Nanobody edits against an Entamoeba ADF-H domain-containing protein

The target is an ADF-H domain-containing protein from Entamoeba, possibly just one domain of it: MVEAAMKVMNSLDCPHGEYIILDYNQNKLVFRERGNGITELKNALHDDQVSFVLLALRLELQGIPDQVRLIFMHWKGPAVKRMVMVKANQFVQQALEILSPNHGQLEVIGKNEFTEAIISEKWKPSAGSHVIN

Starting nanobody, numbered sequentially along the chain: QVQLVETGGGLVQPGGSLKLSCAASGSLSSMKRLGWYRQAPGKQRELVATMLGPGLTESEDSVKGRFTISRDNAKNTVYLQMNSLKPEDTAVYYCNAARELWSEEQYWGQGTQVTVSS

Predicted starting complex, target first:
């Protein structure tokens, strides 16, 4: 259930790499899964789907270790048809409301840069780009 | 302050249906999370169905496809439609509401008994 998954995401002891996936399906959002791991999340993103993700990372920020950051991702599968993509984009605000709070928001259009290092840099408000290719 | 009162419980045969109602004393339209929980004798209270924001609904696996949560903001009422009832659905059913999706502040009803038995 989404409620149980979000309770974990919002906890002070949320595990590094914890994630939630909501799929766009036929004009609605559907909870698909929760899991743990950046590689696991990468593999769970399907080329023919638009999905909305919340990912937890435990990071060192400004010299302070073990800071939880919740990162929202709008996954835009490369095989998604244009009409479906336009319809799915109308659900971004609903997904943001469900997957809140979050500390940063990324557009994810490919998996070449889908690594912890790149995600850890691009989520920040000060990053030059918030797109994962 | 919001008070929640459940009605519609009762005794029903296996395979039957019930529709539970939860009347709210305050504005239900301001509630971002609505839910139904149940507690069987000797068991912990468990989430049965939830409605998040404007349209994400979800049901616990054992009731998926059989139970549907809905609301009528004009009547200030939350519903649980229960179909294909089984003896293991026997429990006290509680209505739950929260103003924010993930806040600890929430409101509970007193519960209504549902008994599924021959």
């Amino acid at each position: 259930m989404v409620e149980a998954a979000m309770k974990v995401m919002n906890s002070l002891d949320c595990p590094h790499g914890e994630y939630i996936i909501l799929d766009y399906n036929q004009n609605k959002l559907v909870f698909r899964e929760r899991g743990n791991g950046i590689t696991e999340l990468k593999n769970a993103l399907h080329d023919d789907q638009v999905s909305f993700v919340l990912l937890a990372l435990r990071l060192e920020l400004q010299g302070i270790p073990d800071q939880v950051r919740l990162i929202f991702m709008h996954w835009k599968g490369p095989a998604v048809k244009r009409m479906v993509m336009v319809k799915a984009n109308q659900f971004v605000q609903q997904a943001l409301e469900i997957l809140s709070p979050n500390h940063g928001q990324l557009e994810v259009i490919g998996k070449n840069e889908f690594t912890e290092a790149i995600i850890s840099e691009k989520w920040k408000p000060s990053a030059g780009s918030h797109v994962i290719n | 302050q919001v008070q929640l009162v459940e009605t519609g419980g009762g005794l029903v045969q296996p395979g039957g249906s019930l529709k539970l109602s939860c009347a709210a004393s305050g504005s239900l339209s301001s509630m971002k999370r609505l839910g139904w929980y149940r507690q069987a004798p000797g068991k912990q209270r468990e989430l049965v169905a939830t409605m998040l924001g404007p349209g994400l609904t979800e049901s616990e696996d054992s009731v998926k496809g059989r139970f549907t949560i809905s609301r009528d903001n004009a009547k200030n009422t939350v519903y649980l439609q229960m179909n294909s009832l089984k003896p293991e659905d026997t429990a006290v059913y509680y209505c739950n509401a929260a103003r924010e999706l993930w806040s600890e502040e929430q409101y509970w009803g007193q519960g209504t008994q549902v008994t599924v038995s021959s």

All structures and outcomes here are computed predictions, with nothing measured in a lab.

1. The first candidate makes P54->V in CDR2 and W102->F in CDR3, and predicted binding is weaker than for the starting nanobody, which remains the working design. P54 originally rests against target Q94, while W102 covers target V2, E3, M6 and I98 and hydrogen-bonds to the I98 backbone. Phenylalanine lacks the ring NH for that bond, a plausible cost, but the candidate cannot be placed reliably and either edit could be responsible.

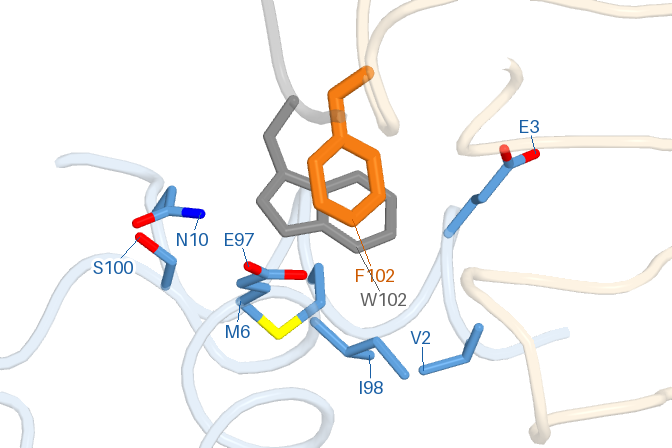
W102->F near target V2, E3, M6 and I98, with the old side chain gray, the new one orange and target residues blue. These views use one predicted model apiece and draw its polar contacts as dashes; the description keeps to bonds found in a majority of the models.

2. Pairing K32->Y in CDR1 with E58->I in CDR2 is predicted to diminish binding, so neither is kept. K32 forms a salt bridge with target E97, and E58 lies against target M1, V2 and F31 while hydrogen-bonding to the V2 backbone. The new arrangement is uncertain, but tyrosine cannot supply the positive charge, nor isoleucine the hydrogen bond.

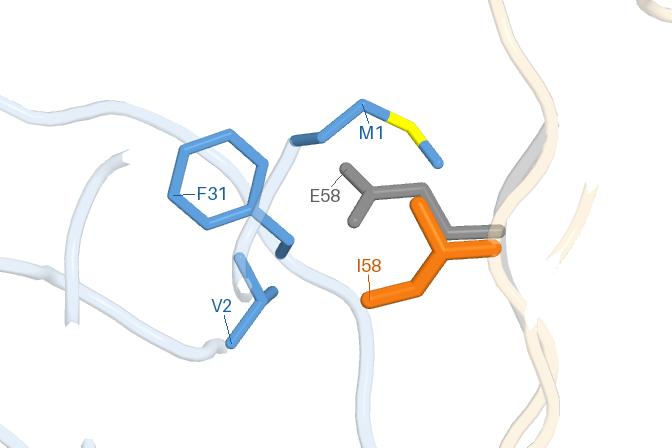
E58->I, overlaid on the working design's pose, beside target M1, V2 and F31.

3. With L52->S in CDR2 and L101->V in CDR3, the candidate is a poorer predicted binder and is dropped. L52 normally touches target V2, and L101 leans on target E97 and I98. Both replacements are smaller and serine is also polar, so lost hydrophobic contact is a reasonable guess, though there is no dependable pose to check.

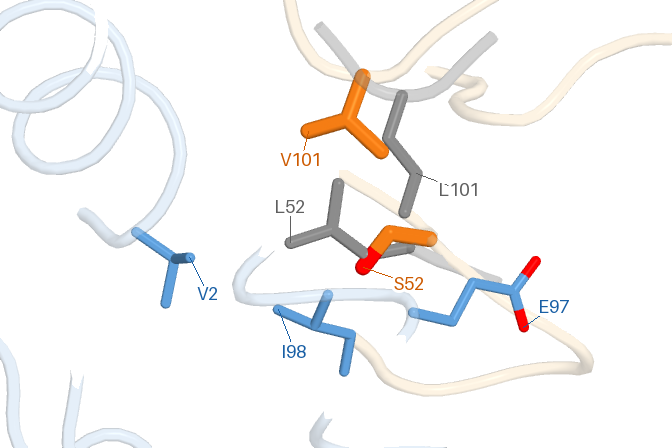
L52->S and L101->V, overlaid on the working design's pose, near target V2, E97 and I98.

4. This candidate combines L56->F in CDR2 with W102->M. Predicted binding is weaker, and both edits are discarded. L56 sits in a hydrophobic patch made of target L22 and L29, on strands, and I98, on a helix. A rigid ring might fit there less well, while methionine gives up the broad face and hydrogen bond of W102. The model settles on no clear placement, and the effects cannot be separated.

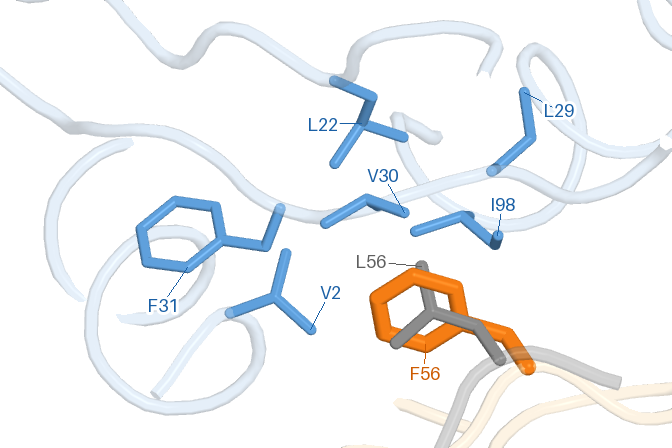
L56->F among target V2, L22, L29, F31 and I98.

5. K32->H with W102->I also gives a poorer predicted binder, leaving the working design unchanged. Histidine is mostly uncharged at neutral pH, making it a doubtful partner for target E97, and isoleucine cannot donate a side-chain hydrogen bond to the target's I98 backbone. Either loss could matter, but the candidate's position on the target is unresolved.

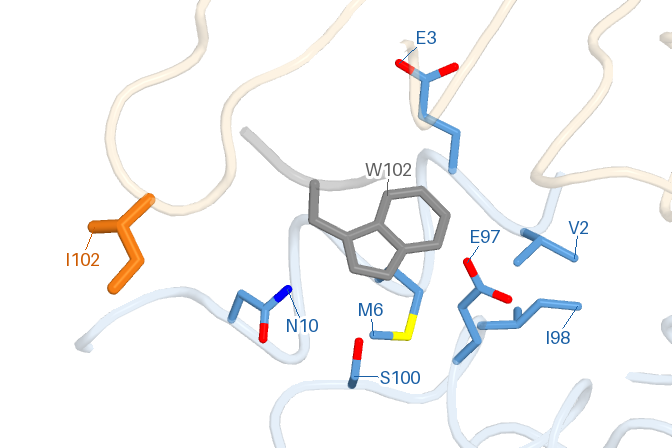
W102->I, overlaid on the working design's pose, near target V2, E3, M6 and I98.

6. Next come P54->E and, in CDR3, E100->R. Together they are predicted to boost binding, and this becomes the working design. E54 rests against target Q94 just as the proline does, and binder position 100 has no lasting target contact with either side chain. The contacts do not explain the gain; a freer CDR2 backbone or a change in charge distribution is possible.

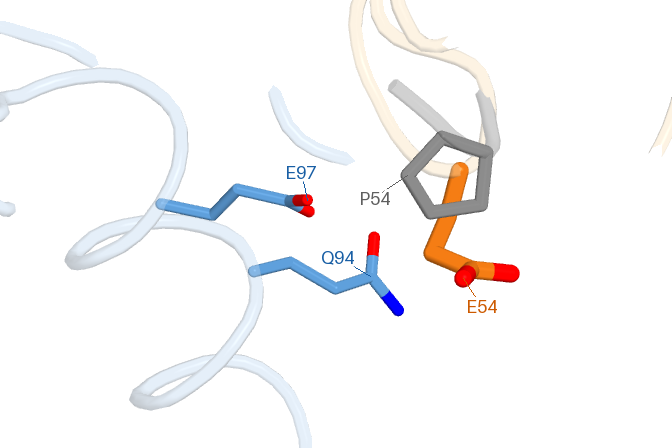
P54->E beside target Q94 and E97.

7. The single edit R33->Y in CDR1 makes predicted binding much weaker and is rejected. In the working design, R33 lies against target E3, on the N-terminal helix, and forms a salt bridge with it. Tyrosine replaces a flexible cation with a stiff, neutral ring, and no trustworthy pose emerges. Charge and shape could both contribute.

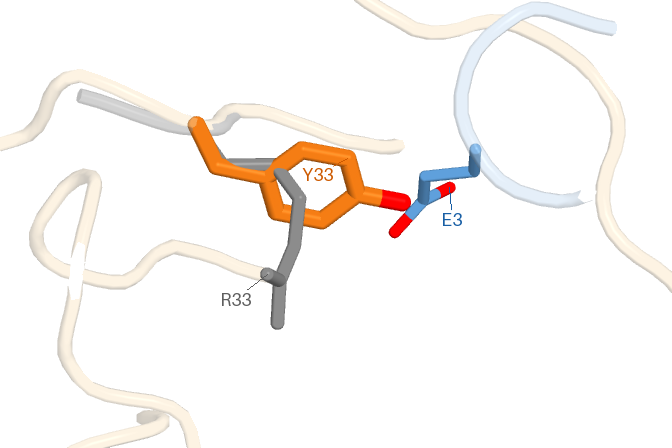
R33->Y, overlaid on the working design's pose, beside target E3.

8. E58->Y alone is predicted to diminish binding sharply, so E58 stays. The glutamate touches target M1 and F31 and accepts a hydrogen bond from the V2 backbone. Those greasy neighbors might seem to invite a ring, yet the tyrosine candidate has no convincing placement. Together with the isoleucine in candidate 2, this suggests the site favors a well-positioned acceptor over extra hydrophobic surface.

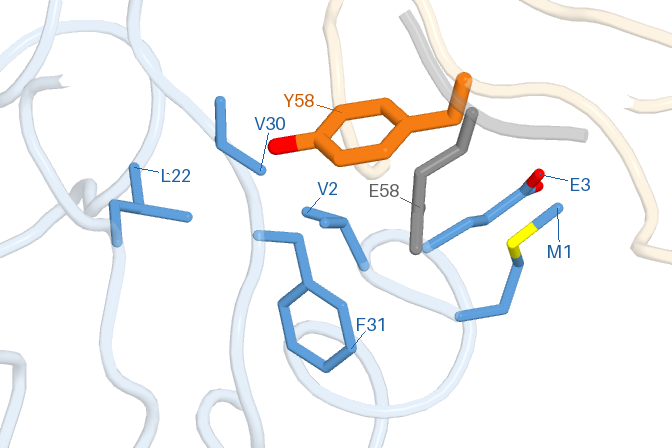
E58->Y near target M1, V2, E3 and F31.

9. Combining K32->R with G55->A in CDR2 yields a much better predicted binder, and both edits join the working design. R32 preserves the salt bridge to target E97. Where the glycine has no stable contact, A55 nestles against target L29 and F91, and its backbone hydrogen-bonds to the L29 backbone and to target Q94. Binder E54 also trades packing against Q94 for a hydrogen bond from its own backbone. The methyl group may help seat the loop against the target's strand, although arginine could share the credit.

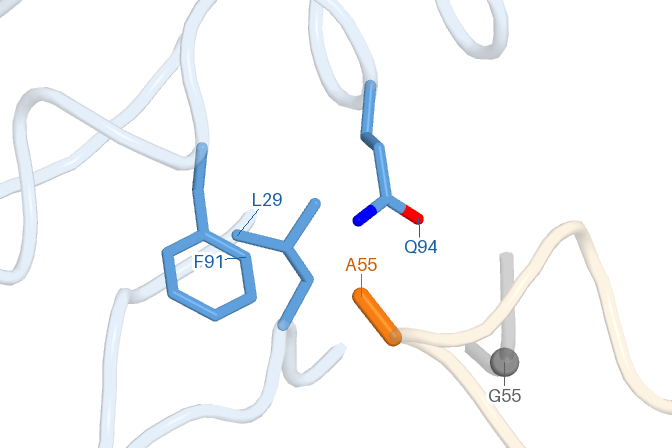
G55->A beside target L29, F91 and Q94.

10. The edits here are E54->L and A55->G. Predicted binding is weaker, and the working design stands. L54 touches target Q94 without the backbone hydrogen bond, and G55 loses the alanine's hold on target L29, F91 and Q94. Binder R33 regains its salt bridge to target E3, evidently without making up the difference. This fits a useful role for A55, though position 54 changes too.

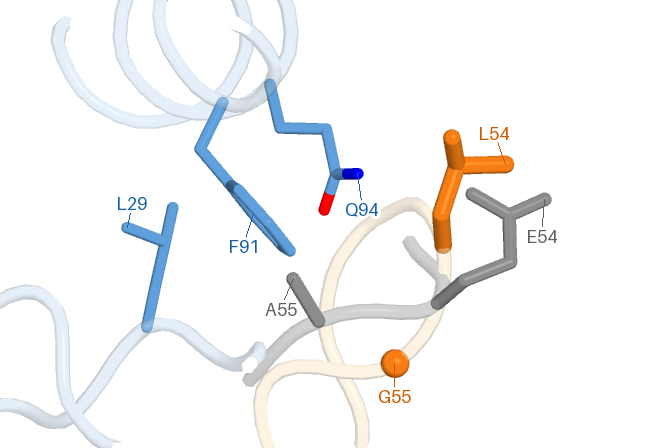
E54->L and A55->G near target L29, F91 and Q94.

11. On its own, L101->V is predicted to boost binding, and it is carried forward. Valine stays against target E97 but no longer reaches I98. Elsewhere on the binder, R32 now packs against target E97, and E58 gains contact with target V2 as L52 loses it. The shorter side chain may let its neighbors settle better. This also casts suspicion on L52->S in candidate 3, although the background differs.

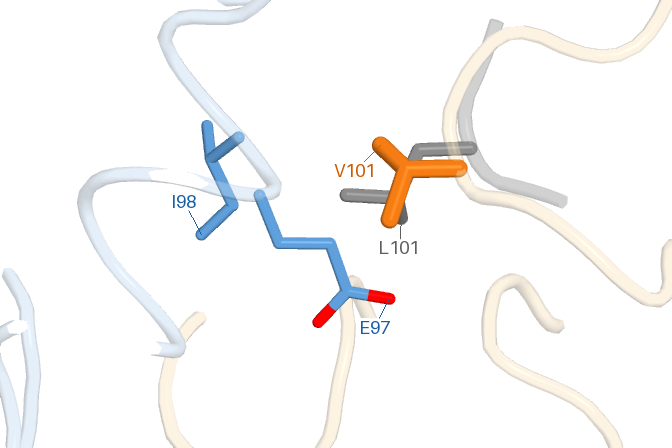
L101->V beside target E97 and I98.

12. For R32->K with L56->N, predicted binding is far weaker, and neither edit is adopted. No reliable pose is available, but lysine already pairs with target E97 in earlier designs. Asparagine instead brings a polar amide to the spot where leucine meets target L22, L29 and I98. That looks like the likelier problem, though losing the arginine may add to it.

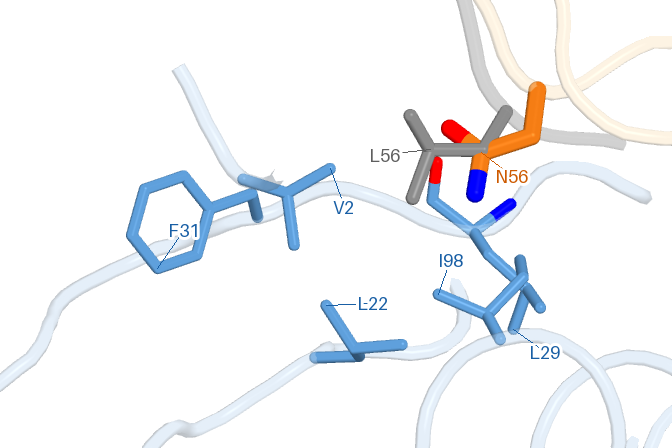
L56->N, overlaid on the working design's pose, among target V2, L22, L29, F31 and I98.

13. R32->Y together with R33->N makes a far poorer predicted binder, which is set aside. In the working design, R32 both packs against target E97 and pairs with its charge, whereas R33 only grazes target E3. The candidate's placement is uncertain, but stripping both positive charges from this stretch of CDR1 plausibly costs attraction to the target's acidic residues.

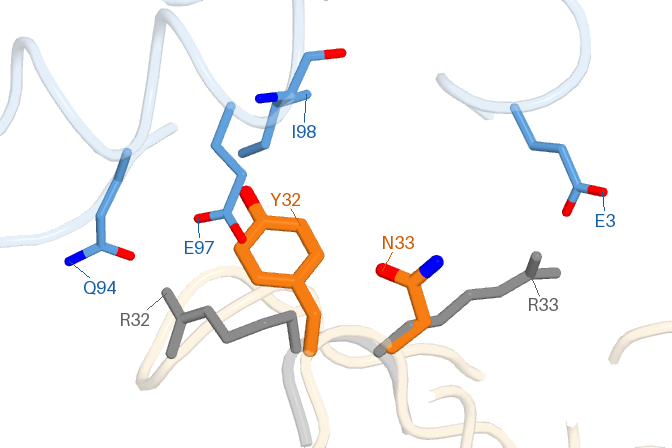
R32->Y and R33->N, overlaid on the working design's pose, near target E3, Q94, E97 and I98.

14. With L52->I and A55->Y, predicted binding is essentially unchanged, so the working design is retained. I52 touches target I98, as the leucine now does. Y55 keeps the backbone pairing and packing with target L29, trades F91 for Q94 and I98, and hydrogen-bonds to E97 and the Q94 backbone. Meanwhile, binder L56 loses target L22, binder R32 loses its packing against E97, and the E54 backbone switches from target Q94 to K28. There appears to be room for a ring, but the gains and losses seem to cancel.

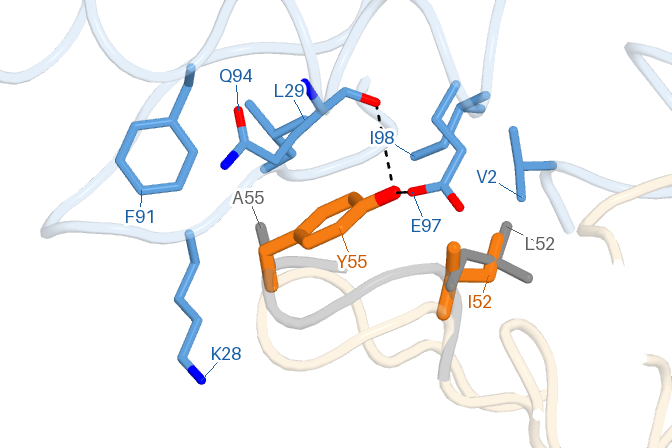
L52->I and A55->Y near target K28, L29, F91, Q94, E97 and I98.

15. A55->S by itself is predicted to diminish binding, and alanine is kept. Serine touches target K28 but gives up the packing with L29 and F91 and the backbone hydrogen bonds to L29 and Q94. Size alone is an unlikely explanation, since tyrosine is accommodated. Across glycine, alanine, tyrosine and serine, the pattern suggests that nonpolar contact with L29 helps hold the backbone pairing in place.

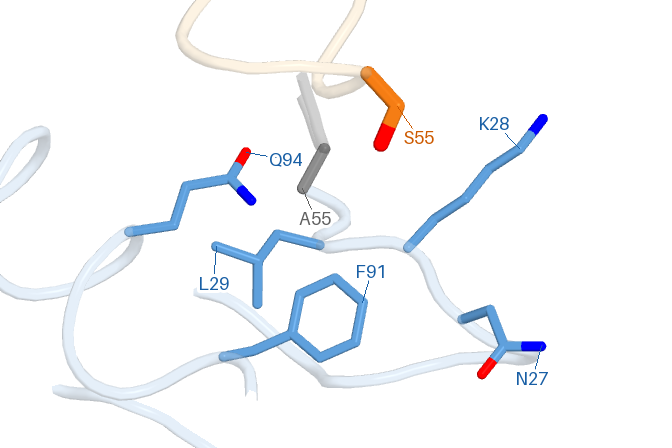
A55->S near target K28, L29, F91 and Q94.

16. This candidate makes T50->S and T57->S, both in CDR2. Predicted binding is stronger, and it becomes the working design. T50 rests against target M1, whereas S50 hydrogen-bonds to target E3; position 57 has no persistent contact either way. Binder L47, A55 and L56 pick up target E3, K28 and V2, respectively, while R32 loses packing with target E97 and E58 with V2. The new hydrogen bond and a shifted fit could explain the gain, but neither edit is isolated.

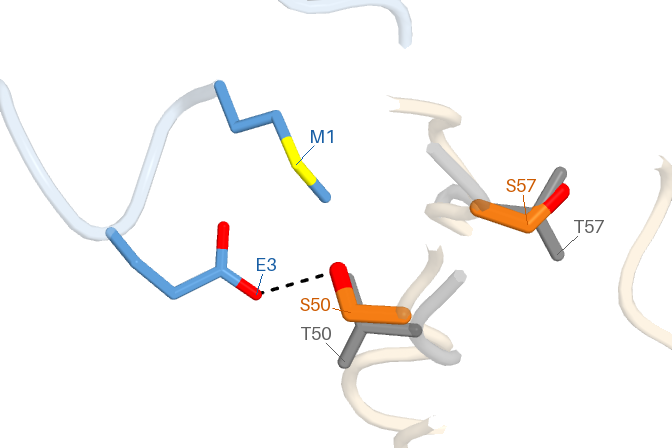
T50->S and T57->S with target M1 and E3.

Candidate 16 is the best overall, a far better predicted binder than the starting nanobody, with a confidently modelled interface. It carries K32->R, T50->S, P54->E, G55->A, T57->S, E100->R and L101->V.

Final sequence: QVQLVETGGGLVQPGGSLKLSCAASGSLSSMRRLGWYRQAPGKQRELVASMLGEALSESEDSVKGRFTISRDNAKNTVYLQMNSLKPEDTAVYYCNAARRVWSEEQYWGQGTQVTVSS

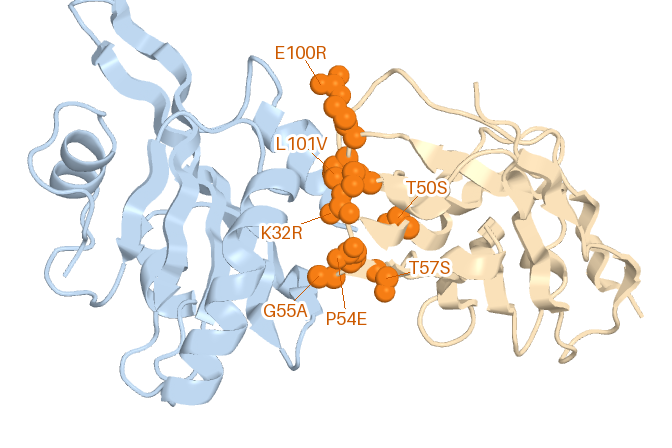
The whole final complex, with the target pale blue, the binder pale orange and side chains that differ from the start as orange spheres.

Against this target, the predictions favor a hydrophobic CDR2 contact surrounded by well-placed polar groups. Binder L56 meets target V2, L22, L29 and I98, with L52 also on I98. Alanine at binder position 55 supplies nonpolar contact with target L29 and F91, while the loop's backbone bonds to L29 and Q94. In CDR3, W102 spans target E3, M6, I98 and S100 and bonds to the I98 backbone, and valine is preferred over leucine at 101. The cases for L52, L56 and W102 rest on paired edits, so they are less certain.

On the polar side, the predictions favor a positive residue at binder position 32 for target E97, and a small hydroxyl at 50 that can reach target E3. They also favor keeping R33, even though its contact with E3 fades, and E58, which accepts a hydrogen bond from the target's V2 backbone despite lying near the like charge of E3. Framework residues L47 and E60 join E58 in covering target M1.

The clearest things to avoid are tyrosine at binder positions 33 or 58 and serine at 55, each of which lowers predicted binding alone. Glycine at 55, polar residues at 52 or 56, a neutral residue at 32 and replacements for W102 also look unfavorable, though each appears only alongside another edit.